The target is a bacterial HORMA domain-containing protein from Xanthomonas.

Target sequence: MTSTDSPSASTPELSADEIGKRFLKLIGALKSSSDLSPERVNEVVGVRLEHFNAILGQRVESFAYSQLLGGDWSYEIQYLPAAAMRSPGVSLNFVHKSDRYAAMTDICQLSFEDYHNAMKAMGFGDAPNYGELGQLIDWRYHKDGMTVSIASRPEVTALDGKKYRACVTSISTVNE

Starting binder sequence: MSEENKLNLAFRIILRLIKEELREEGRSTGDFSDEELEEFIRDFFDEHEPDGPDEMIKTFGLEEIRDYLR

This is the structural model for those sequences.
């Protein structure tokens, strides 16, 4: 069957908070990671993933979309197909052109707390994931059939350096 | 999307796969010297892509790669 939904207009530009909300909606619509497909991601998030066919070492077939957010920040949506040792996966990442540690002020209207509360409202149980030195690696969310990781970093929001807003750098399904 | 952006995105996909492999093996990047991390990255790439690891390390630097894999 041939596709009949060929958009003639460009994909709308989405803000960081809008893409975050749409990604959370996608997570909430899944019973498990096996419900993921490039078509489902396109439909719910409203982007058009590009197919990448074995660009580096021909060991990865993937689908992805990237869009500039302003300044030098962009977002990336990645879909990884199932393989022998993994379920399908999807991620949303915020990336900076030249400085991973650049201020996230302009792309942090949807904070870690907002993502966290949305995950809990969907019925996920949650726990922090710490590294061997006691550093927070990410926050993990578990529900039958799916594990989600949210990575964040603090941003100082007050002149005295004592108030923080945690900003999300990525949210992804993970295989555990 | 520009070709440079597509290459960088492909590198990040590879980094995600490396991170998943580390987690599956129960290992942490804190266990790796810079030299050991480079060797691990190089071993992940197909032998027919000998320049891939060097291009990734040149693009991001080991510090950013380590942070990504953490």
């Amino acid at each position: 069957m041939t596709s009949t939904d060929s958009p003639s207009a460009s994909t709308p530009e989405l803000s960081a908070d809008e893409i975050g909300k749409r990604f959370l909606k996608l997570i909430g619509a899944l019973k498990s990671s096996s419900d993921l497909s490039p078509e489902r991601v396109n439909e719910v998030v409203g982007v058009r993933l590009e197919h990448f066919n074995a660009i580096l070492g021909q060991r990865v077939e993937s689908f992805a979309y990237s869009q500039l957010l302003g300044g030098d920040w962009s977002y990336e949506i990645q879909y990884l197909p199932a393989a022998a040792m993994r379920s399908p996966g999807v991620s949303l990442n915020f990336v900076h052109k030249s400085d991973r540690y650049a201020a996230m002020t302009d792309i942090c209207q949807l904070s870690f707390e907002d993502y966290h509360n949305a995950m809990k409202a969907m019925g996920f149980g949650d726990a922090p994931n710490y590294g061997e030195l006691g550093q927070l690696i990410d926050w993990r969310y578990h529900k039958d059939g799916m594990t989600v990781s949210i990575a964040s970093r603090p941003e100082v929001t007050a002149l005295d350096g004592k108030k923080y807003r945690a900003c999300v750098t990525s949210i992804s399904t993970v295989n555990e | 999307m520009s070709e440079e952006n597509k290459l960088n995105l492909a590198f990040r996909i590879i980094l995600r796969l490396i991170k998943e492999e580390l987690r599956e093996e129960g290992r942490s990047t804190g266990d790796f010297s810079d030299e050991e991390l480079e060797e691990f990255i190089r071993d992940f790439f197909d032998e027919h892509e000998p320049d891939g690891p060097d291009e990734m390390i040149k693009t991001f630097g080991l510090e950013e790669i380590r942070d990504y894999l953490r």

All structures here are computed, and so is every verdict on whether an edit strengthens, weakens or preserves binding; nothing is measured.

## Trial 1: D43L+Y68T

Q: Would you expect D43L+Y68T to loosen the starting binder's hold on the target?

A: Yes, the predicted hold loosens. Binder position 43, in helix 2, has no lasting contact with the target as either residue. In helix 4, Y68 grazes target R100 and threonine does not, while binder E49 loses touch with target G57. These small changes do not clearly explain the decline. The starting design remains the reference, the best design so far.

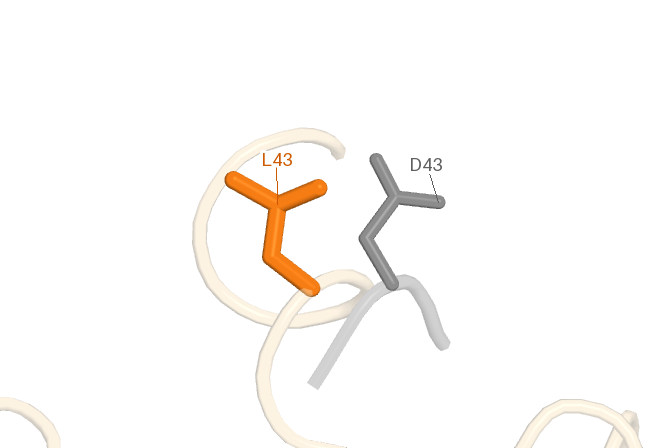
D43L, with no target residue near enough to draw; close-ups show the old side chain in gray, the new one in orange and target residues in blue. The close-ups each come from a single predicted structure, whose polar contacts are dashed; the text goes by what most predictions agree on, which may be fewer bonds.

## Trial 2: K6R

Q: Is K6R a neutral change as far as binding goes?

A: No, it is predicted to be beneficial. In helix 1, both lysine and arginine form a salt bridge with target E50 and lie against target F52. Arginine's broad, flat guanidinium group may suit this pairing of an acid and an aromatic ring better. Farther away, binder D67 gains a salt bridge with target R100. K6R is carried into the reference.

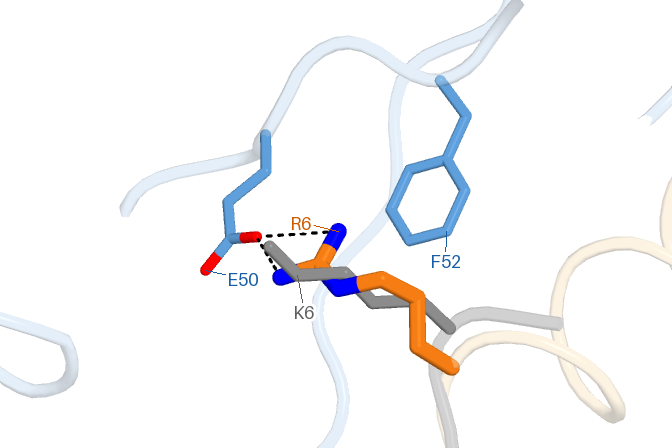
K6R with target E50 and F52.

## Trial 3: N5R+H48N

Q: Is the N5R+H48N variant worse at binding than the reference?

A: No, it is predicted to be better. N5, in helix 1, makes no sustained contact, whereas arginine hydrogen-bonds to the side chain and backbone of target S66 and rests on target L68. Binder A10 loses contact with target L56. Position 48, in helix 2, stays off the target either way, so arginine's reach is the likelier cause, though it is not tested alone. Both edits join the reference.

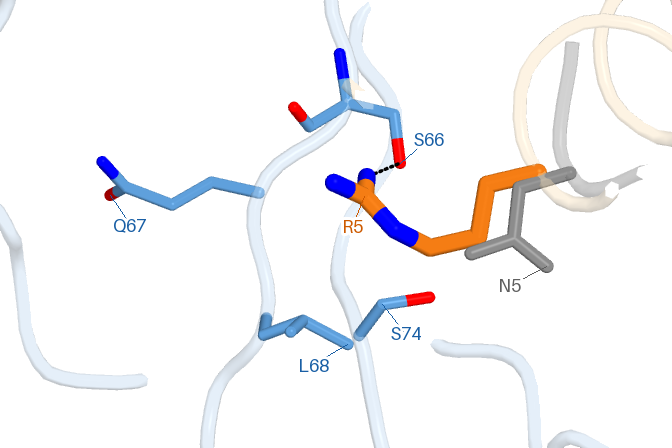
N5R with target S66, Q67, L68 and S74.

## Trial 4: A10Y+E20H

Q: Does A10Y+E20H improve complementarity with the target?

A: No, predicted binding worsens sharply. Both positions lie in helix 1. Tyrosine keeps alanine's contact with target I55 and adds F52. E20 lies along target R86 and hydrogen-bonds to N175, but histidine only brushes N175. Binder M1 and R5 also lose their links to target S66. Removing an acid beside an arginine may be costly, and the bulky tyrosine may disturb the helix's seating. Neither edit is kept.

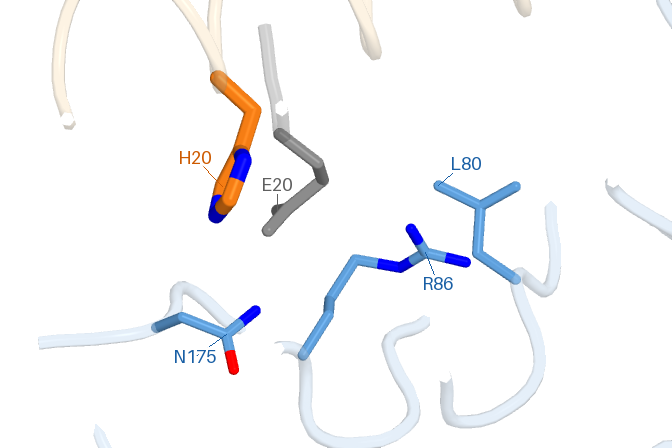
E20H with target L80, R86 and N175.

## Trial 5: A10G+P50I

Q: Would you expect A10G+P50I to weaken the binder's grip?

A: No, the modelled grip tightens. Glycine gives up A10's contact with target I55 and only skims F52 and L56. In the binder loop after helix 2, P50 has no regular partner, but isoleucine settles against target L56 and V60, a good hydrophobic match. Binder R6 now reaches target I55, binder I13 reaches L56, and binder E49 meets R59, although some backbone hydrogen bonds disappear. The gain could come from the new isoleucine, the room glycine leaves, or both. The pair enters the reference.

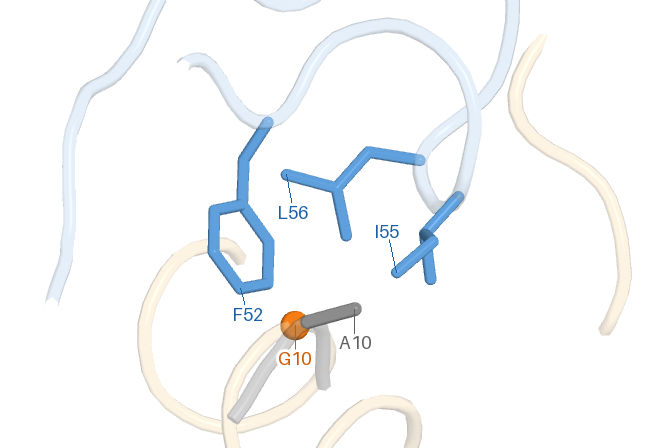
A10G with target F52, I55 and L56.

## Trial 6: I13E+E63N

Q: Is I13E+E63N neutral for binding?

A: No, it is predicted to be severely detrimental, and the variant cannot be placed reliably on the target. In the reference, I13 of helix 1 nestles among target F52, L56, S62 and Q78, while E63 of helix 4 only grazes target R100. Putting a charge into the partly hydrophobic site around I13 is the more plausible culprit, but there are no dependable new contacts to confirm it. The reference stands.

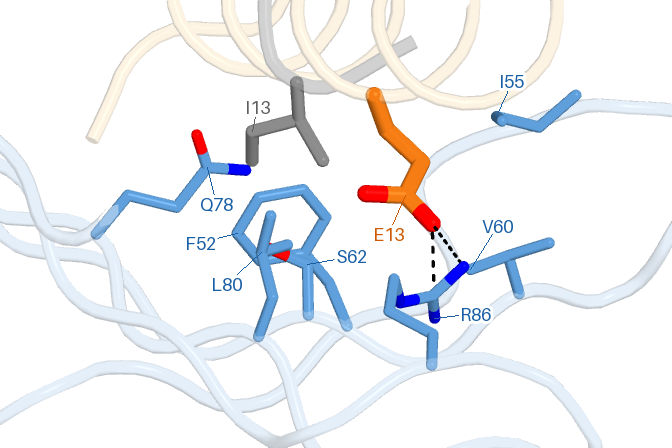
I13E with target F52, I55, V60, S62, Q78, L80 and R86.

## Trial 7: L7R

Q: Does the L7R variant bind worse than the reference?

A: No, they are predicted to be comparable. L7, in helix 1, lightly touches target I55. Arginine makes fuller contact there, but its binder neighbour R6 loses I55, so the contact seems simply to change hands. L7R is not kept.

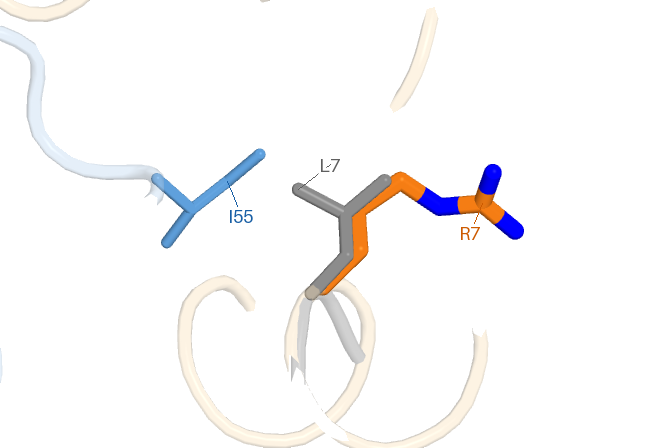
L7R with target I55.

## Trial 8: I13L+R70Q

Q: Does I13L+R70Q make for a better fit at the interface?

A: No, predicted binding is essentially unchanged. Leucine retains isoleucine's contacts with target F52, S62 and Q78, though not L56, and the backbone of binder E47 gains a hydrogen bond to target R59. At the binder's C-terminus, glutamine leans on target I137 as arginine does. A similarly sized aliphatic residue appears acceptable at 13, and the charge at 70 looks dispensable. The reference is unchanged.

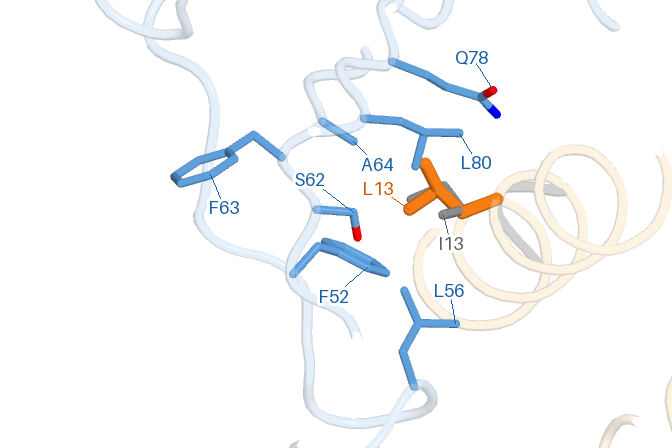
I13L with target F52, L56, S62, F63, A64, Q78 and L80.

## Trial 9: D67E

Q: Would you expect D67E to loosen the hold on the target?

A: No, the computed hold is about the same. Either acid in helix 4 forms a salt bridge with target R100. The longer glutamate also hydrogen-bonds to target Y101, with no evident benefit, perhaps because water competes well for such bonds. The reference keeps D67.

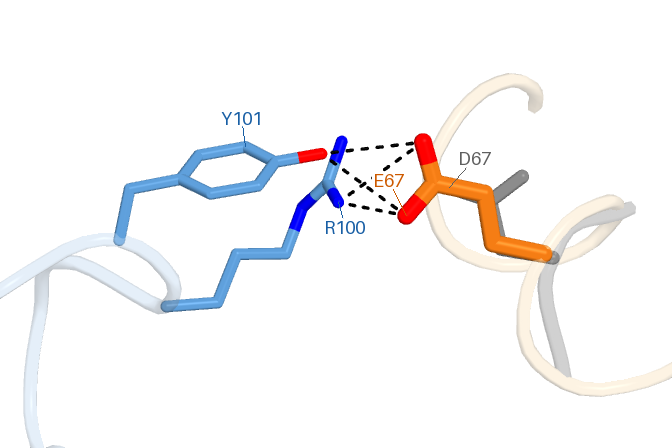
D67E with target R100 and Y101.

## Trial 10: I13Y+E49L

Q: Does I13Y+E49L leave binding as it is?

A: No, it is predicted to be highly detrimental. Tyrosine leaves I13's site among target F52, L56, S62 and Q78 and lies against V60 and L80. In the binder loop, leucine cannot maintain E49's salt bridge with target R59 and merely brushes Q58. The whole binder shifts, separating its R5 from target L68 and its R6 from target I55. An oversized ring and a lost charge pair may both contribute. Both edits are dropped.

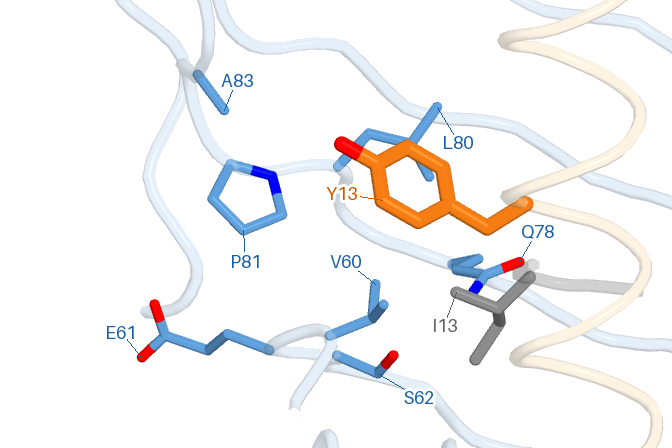
I13Y with target V60, E61, S62, Q78, L80, P81 and A83.

## Trial 11: L9T+R70Q

Q: Is the L9T+R70Q variant a weaker binder than the reference?

A: No, the predictions put them about level. L9, in helix 1, touches target F52, A64 and E76. The smaller threonine loses A64 but adds a hydrogen bond to E76, which may compensate, as may a regained bond from binder R5 to the backbone of target S66. Glutamine at 70 again preserves contact with target I137. Neither edit is carried forward.

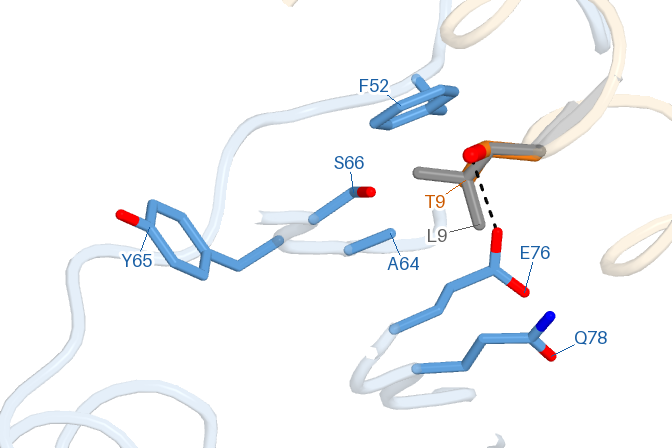
L9T with target F52, A64, Y65, S66, E76 and Q78.

## Trial 12: G10D+E20Y

Q: Does G10D+E20Y improve complementarity at the interface?

A: No, predicted binding falls steeply. Where G10 skims target F52 and L56, aspartate presses a charge against hydrophobic I55, and the contacts of binder R6 with I55 and binder I13 with L56 vanish. Tyrosine at 20 still touches target R86 and N175, but lacks glutamate's charge and its hydrogen bond to N175. Binder R23 loses its bond to the backbone of target M85 and sits near the like-charged target R140. Either edit could be responsible, and the reference stays.

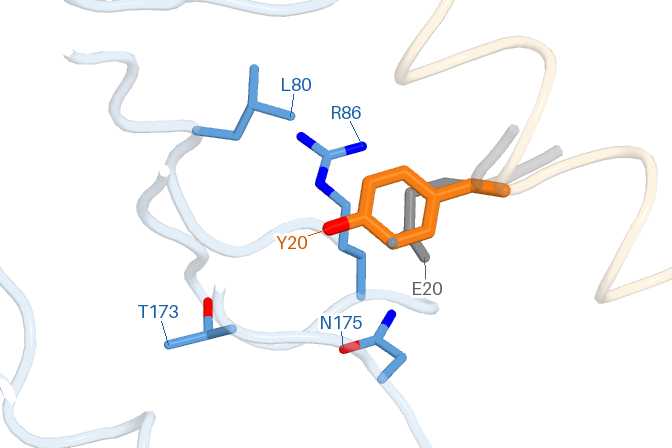
E20Y with target L80, R86, T173 and N175.

## Trial 13: R5K+E63Y

Q: Would you expect R5K+E63Y to slacken the binder's hold?

A: Yes, it is predicted to slacken. Lysine keeps R5's charge but loses the hydrogen bond to target S66 and hardly reaches L68. Tyrosine at 63 trades glutamate's glancing contact with target R100 for contact with Y101. Read alongside trial 3, this suggests that arginine's reach and hydrogen bonding matter more than charge alone, although both trials include another edit. The pair is set aside.

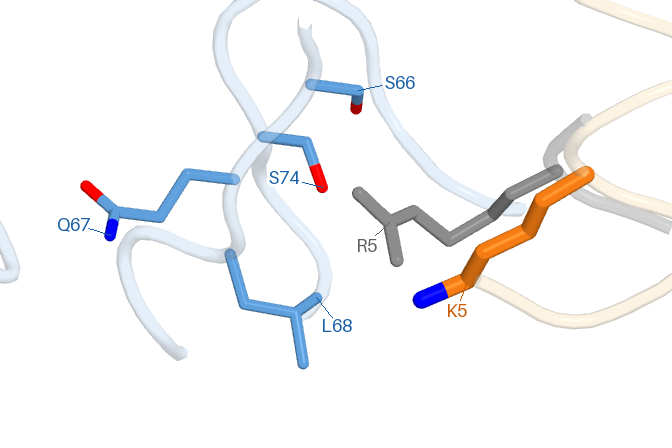
R5K with target S66, Q67, L68 and S74.

## Trial 14: F11L+R23Q

Q: Is F11L+R23Q a neutral change for binding?

A: No, the predicted loss is large. In helix 1, R23 hydrogen-bonds to the backbone of target M85 and lies along N175 and E176; the shorter, uncharged glutamine only grazes target R140 and V174. Unlike F11, leucine contacts target L56, but binder I13 and I14 lose that residue, and binder E49 loses its close fit against target R59. The damage may therefore come from both the missing arginine and the rearrangement around L56. Neither edit is adopted.

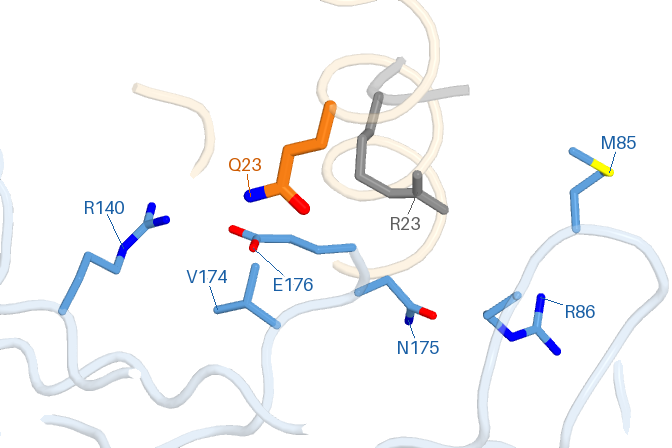
R23Q with target M85, R86, R140, V174, N175 and E176.

## Trial 15: G10L+I13Q

Q: Is the G10L+I13Q variant worse at binding than the reference?

A: Yes, it is predicted to be worse. Leucine at 10 makes firmer contact than glycine, touching target A54 and L56. Glutamine at 13 abandons target F52, L56 and Q78, lying against S62 and L80 and hydrogen-bonding to S62 and the E61 backbone. Binder R16 and R23 lose hydrogen bonds to target S91 and M85, respectively. The new contacts apparently fail to repay the lost ones. The reference is retained.

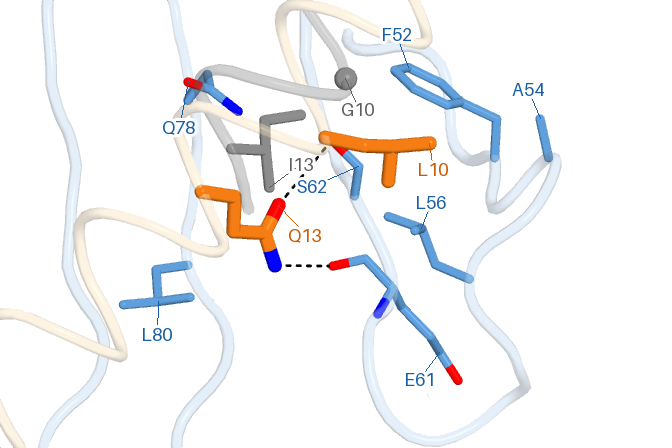
G10L+I13Q with target F52, A54, L56, E61, S62, Q78 and L80.

## Trial 16: F11W+I13N

Q: Does F11W+I13N help the two surfaces fit together?

A: No, modelled binding becomes much worse. Neither aromatic residue at 11 holds a contact with the target. Asparagine at 13 hydrogen-bonds to target S62 and Q78 but gives up F52 and L56, and binder I50 also loses L56. As with glutamine, satisfying the polar side of this site seems a poor exchange for covering its hydrophobic side, though tryptophan could contribute indirectly. Both edits are discarded.

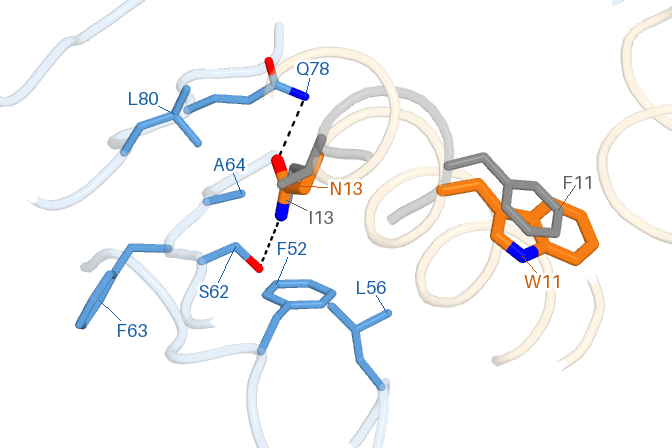
F11W+I13N with target F52, L56, S62, F63, A64, Q78 and L80.

## Trial 17: D31R

Q: Would you expect D31R to loosen this binder's hold?

A: No, the predicted hold hardly changes. D31, in the loop after helix 1, has no persistent partner in the reference. Arginine forms a salt bridge with target E132, while binder E49 loses its close fit against target R59. The changes may cancel, or a bridge from this loop may simply be worth little. D31R is not kept.

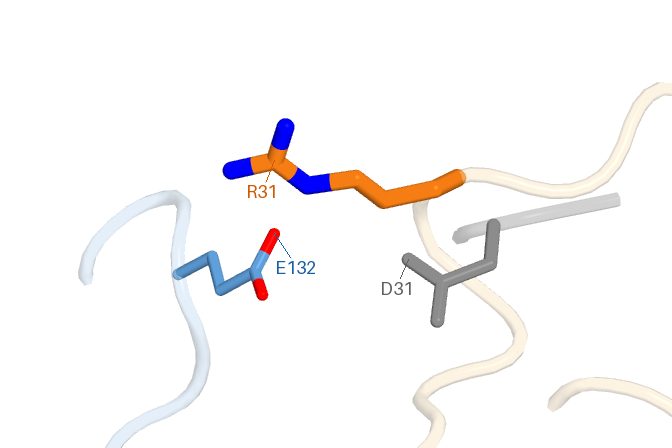
D31R with target E132.

## What the target wants

The best design is the reference from trial 5, carrying N5R+K6R+A10G+H48N+P50I. It is predicted to bind far better than the starting design, with a confidently modelled interface.

Final binder sequence: MSEERRLNLGFRIILRLIKEELREEGRSTGDFSDEELEEFIRDFFDENEIDGPDEMIKTFGLEEIRDYLR

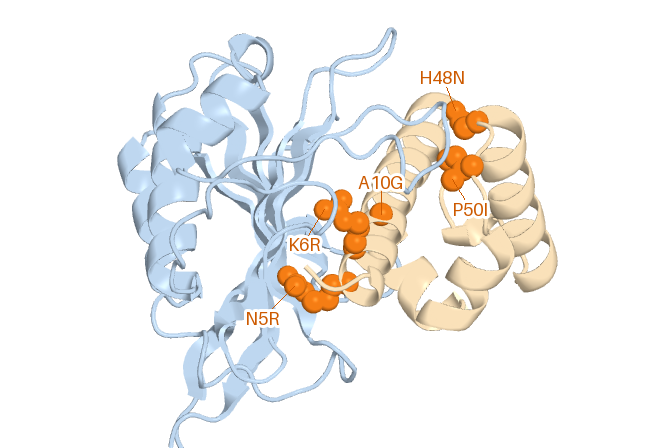
The final complex, with the target in pale blue, the binder in pale orange and side chains that differ from the start as orange spheres.

The predictions favor an interface carried mainly by helix 1, with a hydrophobic centre. Binder I13, I14, L17 and loop residue I50 together cover target F52, L56, V60 and L80. Position 13 suits isoleucine or leucine; every variant with a charged, polar or aromatic residue there fares worse. Glycine at 10 appears preferable to tyrosine, aspartate or leucine. All these substitutions come paired with other edits, so the preferences are inferences.

Around that centre, the predictions favor long polar side chains: arginine at binder position 5 for target S66 and L68, arginine at 6 for E50 and F52, glutamate at 20 for R86 and N175, arginine at 23 for the M85 backbone, and glutamate at 49 for R59. Only the arginine at 6 is shown to help by itself. Binder R12 and R16 bond to target E76 and S91, respectively, and binder E64 and D67 pair with target R100; of these, only D67 is varied, and either acid serves.

Binder positions 7, 9, 31 and 70 tolerate the substitutions tried. The predictions argue against crowding position 10, stripping the charged residues from 20, 23 or 49, and trading hydrophobic contact at 13 for hydrogen bonds.